Side-chain replacements in a minibinder against a bacterial acylneuraminate cytidylyltransferase

A phenylalanine near the C-terminus of this bacterial acylneuraminate cytidylyltransferase was the most distinctive residue of the binding site, an aromatic ring on a largely helical surface of aliphatic and charged side chains. All structures and outcomes described here were computed, so each verdict reflects a modelled interface and no laboratory measurement.

The target sequence was: MSGVLALIPARGQSKGIPRKNIRDLAGKPLIVWTIEAALAARGIDSVVVTTDDEEIAEIARAAGAEVPFLRPGNLATDGAPGIAPVMHALEMLPDATSLLLLQPTSPLRGTSDIEGLLAMVEATKSESVVSVCAVAEHPAWMFARSMEGRLTPFLESPSAARRQDLEPLYVLNGAMYYAQRDWLMSHRALTGSGTLGYVMPDDRSLDIDTPFDLRLAEILLMTRSA

The 92-residue starting binder was: NKLIDKLLDVVLKVFKKFTKKYKINNKKGFKAIKKLKKLHKIYSKVDDDDKKEIKKQMAKLVQKFIDIMKELNGGKYDDEVIKELEELLKEL

The phenylalanine, F212, formed a nonpolar strip with target L216, I219 and L220. The binder covered it with L12, F15, K16 and T19 from its first helix and F30, I33 and K37 from its second. Around this strip, binder D9, K27, K34 and K37 formed salt bridges with target R215, D203, D202 and D213, respectively. Each candidate was made from and compared with the baseline, the best design at that point.

The first candidate, L12I with K37R, ranked far lower than the starting design. Binder L12 had lain against target F212, R215, L216 and I219, and K37 had rested on F212 while pairing with D213. The variant could not be docked with confidence, so its contacts were unknown. Isoleucine branches closer to the backbone than leucine and may have fitted poorly, although the pair did not isolate it.

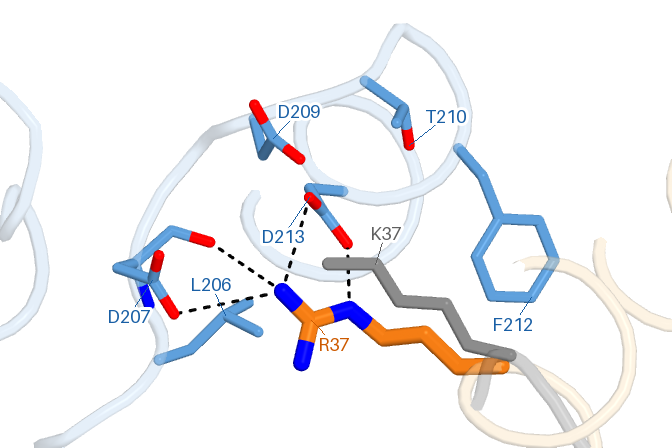
Binder K37R near target D207, F212 and D213, with the old side chain gray, the new one orange and target residues blue. Each close-up shows one of several predicted models, with close polar atoms joined by dashes; only those that persist from model to model count as bonds in the text.

Combining D9N with L12I also underperformed severely in silico. No reliable pose emerged, and asparagine lacked the charge with which binder D9 had paired with target R215. The recurrence of L12I cast suspicion on that replacement.

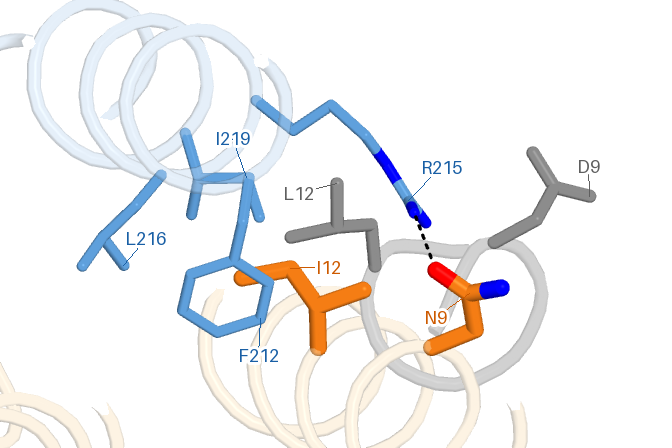
Binder L12I and D9N beside target F212, R215, L216 and I219.

I33L and K34R, in the second helix, were predicted to weaken binding. Binder I33 had touched both F212 and L216 of the target, whereas leucine reached only L216. R34 kept the salt bridge to target D202 and added a hydrogen bond to its backbone, but binder L12 lost contact with target I219. Extra polar bonds apparently did not repay the poorer nonpolar packing.

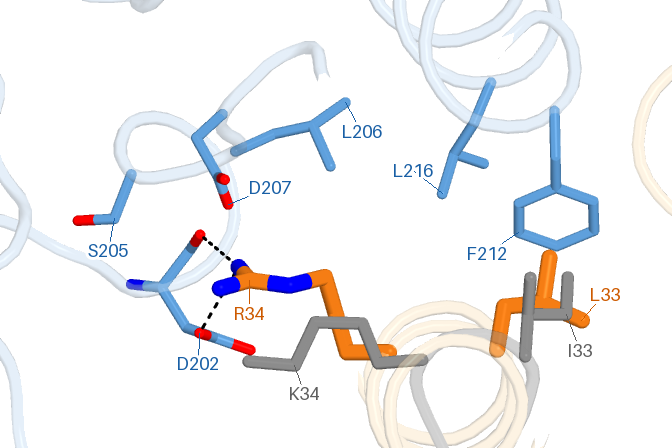
Binder K34R and I33L with target D202, F212 and L216.

A candidate carrying T19M and K31E ranked lower. The longer methionine lay against target T223, giving up the threonine's contact with I219, while binder position 31 only grazed target D202 in either form. Leaving the nonpolar strip may have been costly, as may placing an acid near an aspartate.

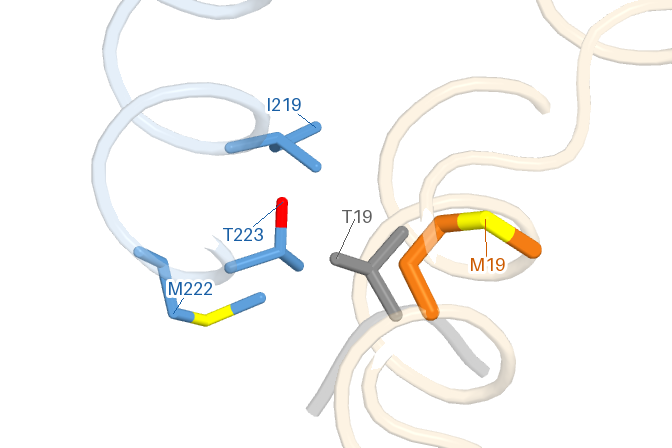
Binder T19M near target I219, M222 and T223.

With L12Y and K37P, the ranking fell sharply. The prediction gave no trustworthy arrangement of the chains. Tyrosine may have been too bulky for the leucine's place among target F212, L216 and I219, and proline both removed the charge facing D213 and risked distorting the binder's second helix.

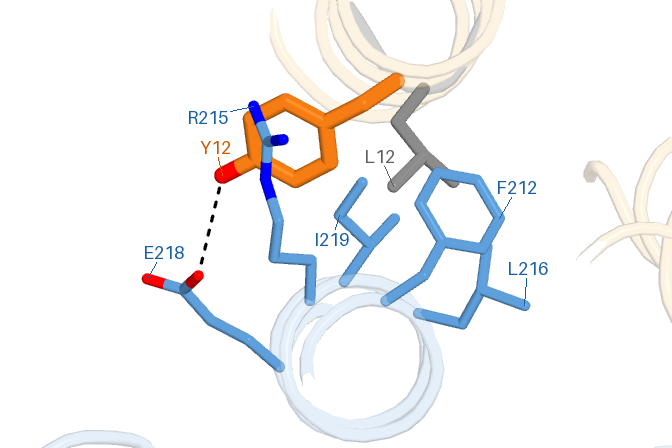
Binder L12Y among target F212, R215, L216 and I219.

D9Y together with L12Y likewise ranked far below the baseline. Two large rings replaced the binder's acid and leucine beside target R215, and the pose was again uncertain. Crowding and loss of the salt bridge were both plausible causes.

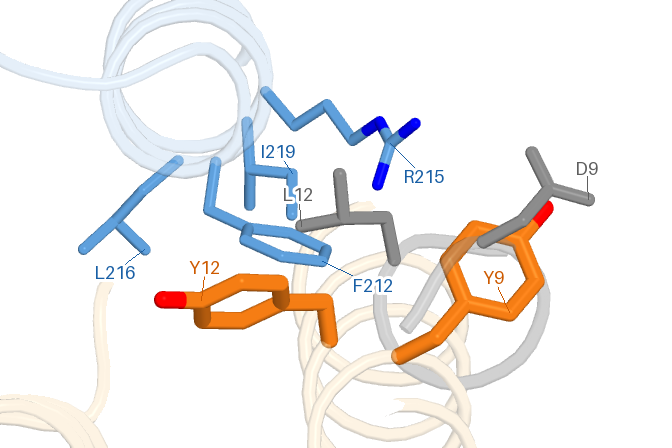
Binder L12Y and D9Y near target F212, R215 and I219.

The charge-preserving pair D9E and K37R underperformed in silico. The longer E9 scarcely reached target R215 and lost the salt bridge. R37 retained its contacts with target F212 and D213 and added bonds to D207, which suggested that the loss arose at position 9. Because this arginine was compatible with a defined pose, L12I also became the likelier cause of the first candidate's steep fall.

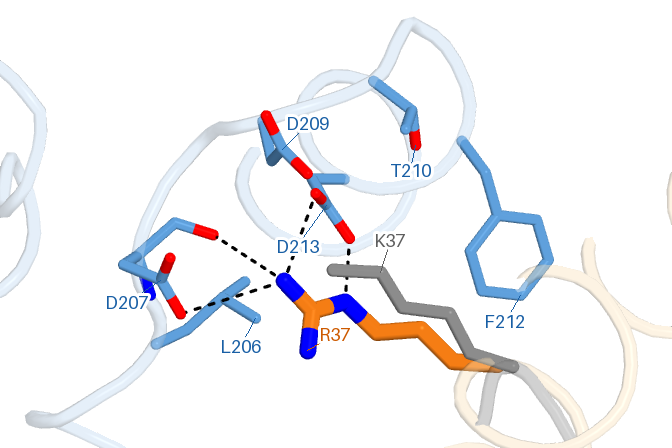
Binder K37R with target D207, F212 and D213.

K16Y and T19V, in the first helix, outperformed the starting design in silico. Y16 lay against target I219 and M222, as the lysine had, while V19 kept the threonine's contact with I219 and added M222. Valine resembles threonine in shape but has a methyl in place of the hydroxyl, which plausibly suited these nonpolar neighbours. In the binder's loop, N25 switched its hydrogen bond from target T223 to D203. Both replacements passed into the new baseline.

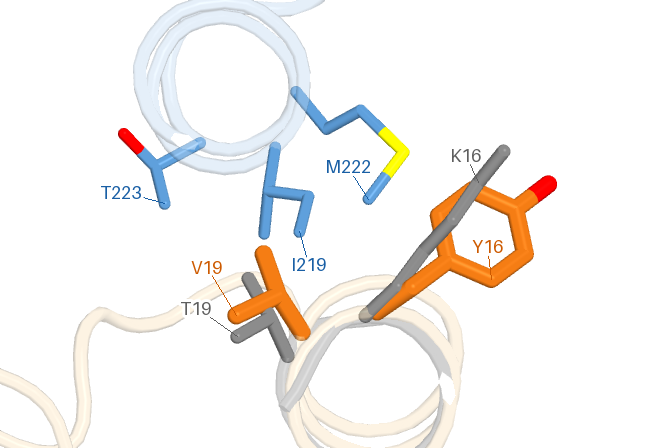
Binder T19V and K16Y near target I219, M222 and T223.

On that background, L12Y with K13Q was predicted to weaken binding greatly. The complex could not be modelled with confidence. Binder K13 had made only marginal contact with target R215, whereas L12 had packed against F212, R215 and I219, so the tyrosine was the more probable cause.

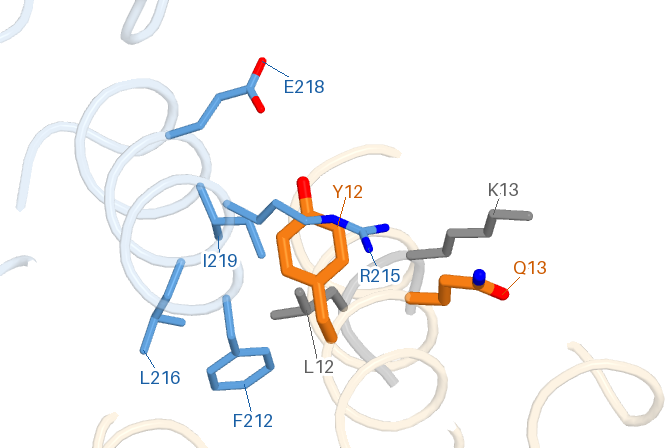
Binder L12Y with target F212, R215, L216 and I219.

L8K and F30K produced a candidate that ranked far lower. In the baseline, binder L8 touched target F212, and F30 spanned D202, D203, L216 and L220. No dependable pose remained. Although lysine might have complemented the aspartates, the pair put charges where nonpolar side chains had covered the strip, which probably explained the loss.

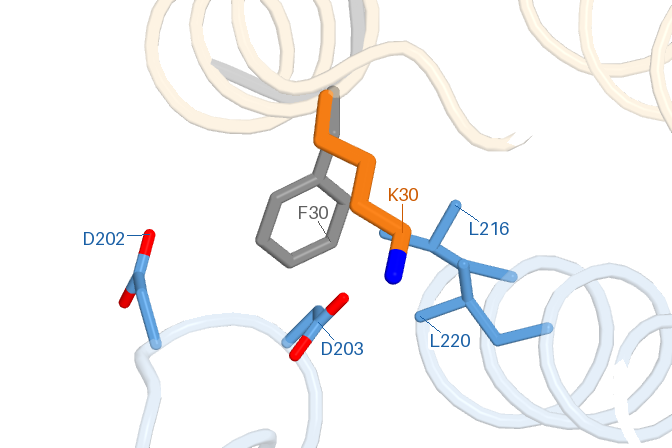
Binder F30K, overlaid on the earlier design's pose, beside target D202, D203, L216 and L220.

The reversion Y16K, accompanied by I24K, was predicted to strengthen binding. The restored lysine packed against target I219 and M222 just as tyrosine had, and binder K20 regained contact with M222. Loop position 24 only brushed target T223 before and after, so the contacts did little to explain its role. This candidate became the baseline, retaining V19 and showing that a ring at position 16 was not essential.

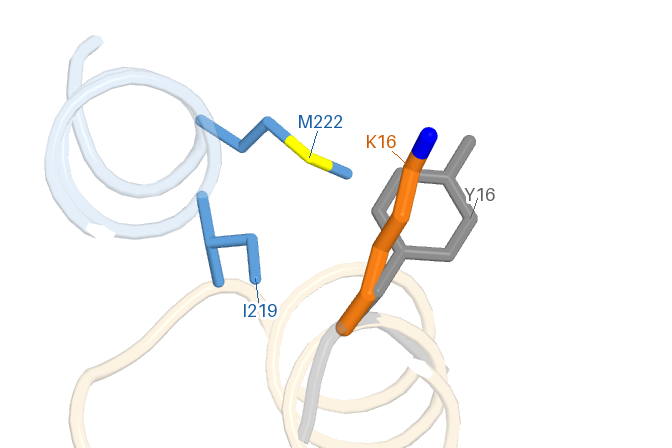
Binder Y16K beside target I219 and M222.

G29P with I33T underperformed by a wide margin in silico. Binder position 29 had no stable target contact in either form, and T33 still touched target F212 and L216, so the contacts alone did not account for the fall. A hydroxyl against nonpolar side chains, or strain from proline in the helix, could have been responsible.

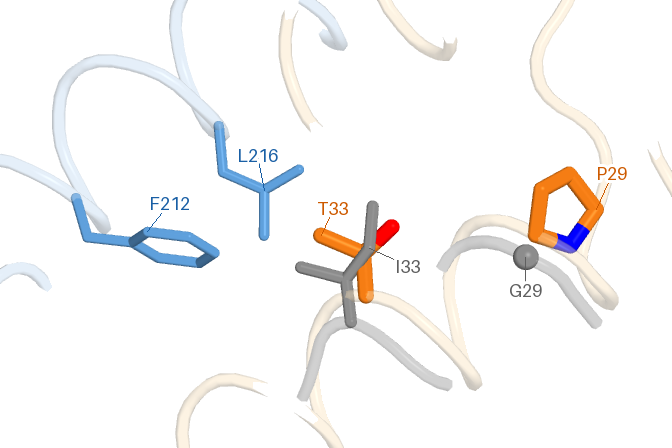
Binder I33T and G29P with target F212 and L216.

The candidate bearing K23N and K34H ranked below the baseline. Binder position 23 stayed at the fringe of target M222 and T223, but the shorter, largely neutral histidine lost the salt bridge from K34 to target D202. That loss was the likelier explanation, despite salt bridges gained elsewhere.

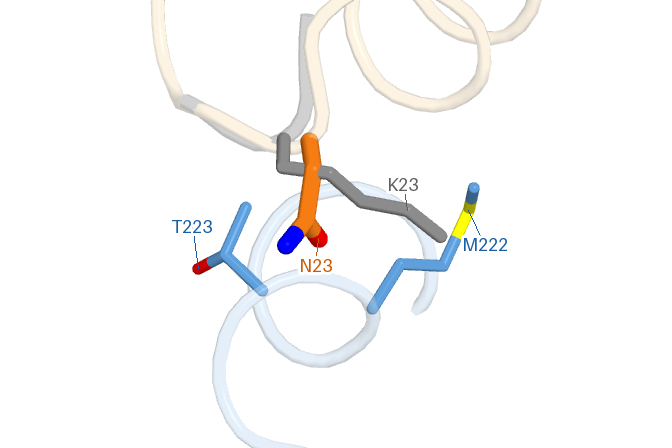
Binder K23N near target M222 and T223.

K37G and E53I left the ranking essentially unchanged, and neither was kept. Glycine gave up the salt bridge to target D213 and most of the contact with F212, while position 53, in the binder's third helix, had no steady contact either way. Binder L8 now packed against F212 and K41 paired with target D209, which may have compensated.

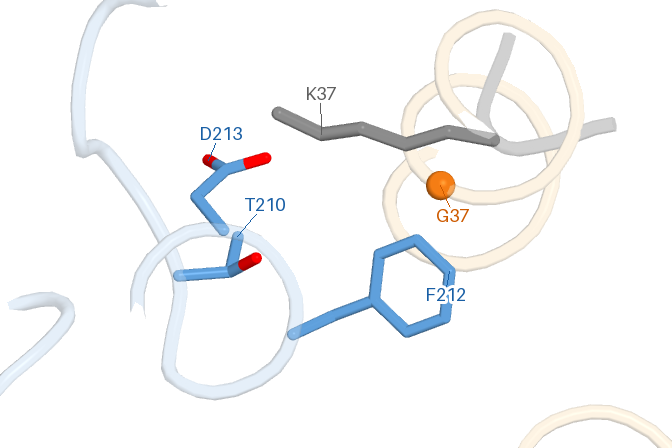
Binder K37G beside target T210, F212 and D213.

K24Y and K35E were together predicted to weaken binding. Tyrosine, like lysine, only skimmed target T223, and binder position 35 lost its faint contact with target E137. Repulsion between the glutamates was possible, but such slight contacts offered no firm explanation.

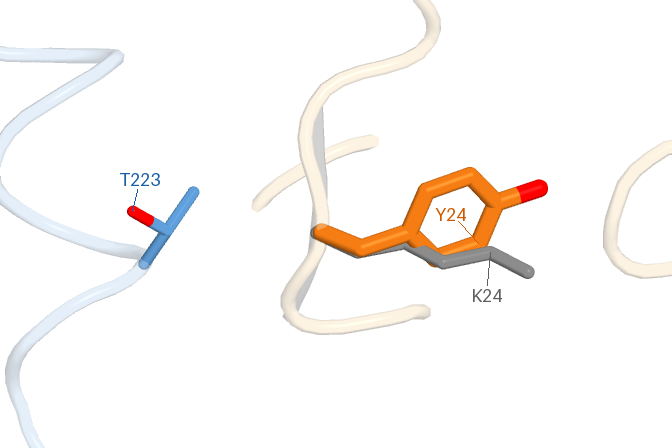
Binder K24Y near target T223.

The best design overall was therefore the baseline reached with Y16K and I24K. It differed from the start only by T19V and I24K, ranked above it, and had a confidently predicted interface.

Its sequence was: NKLIDKLLDVVLKVFKKFVKKYKKNNKKGFKAIKKLKKLHKIYSKVDDDDKKEIKKQMAKLVQKFIDIMKELNGGKYDDEVIKELEELLKEL

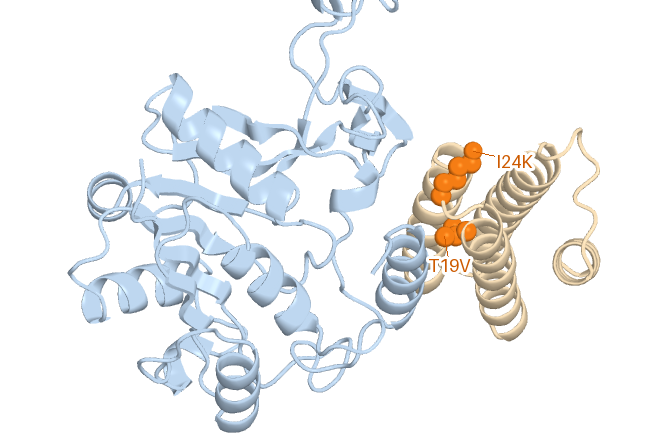
The final complex, with the target pale blue, the binder pale orange and side chains that differ from the start as orange spheres.

Taken together, the predictions favored close nonpolar cover of target F212, L216, I219 and L220, supplied by binder L12, F15, F30 and I33, with a compact valine at position 19 against I219 and M222. F15 was never varied, and because replacements came in pairs, individual preferences remained inferences. At the rim, the predictions favored aspartate at binder position 9 for target R215, lysine at 34 for D202, and lysines at 16 and 24, while the bridge from K37 to D213 appeared dispensable. They disfavored isoleucine or tyrosine at position 12, polar or charged side chains over the strip, proline in the second helix, and new acids facing the target's acidic edge.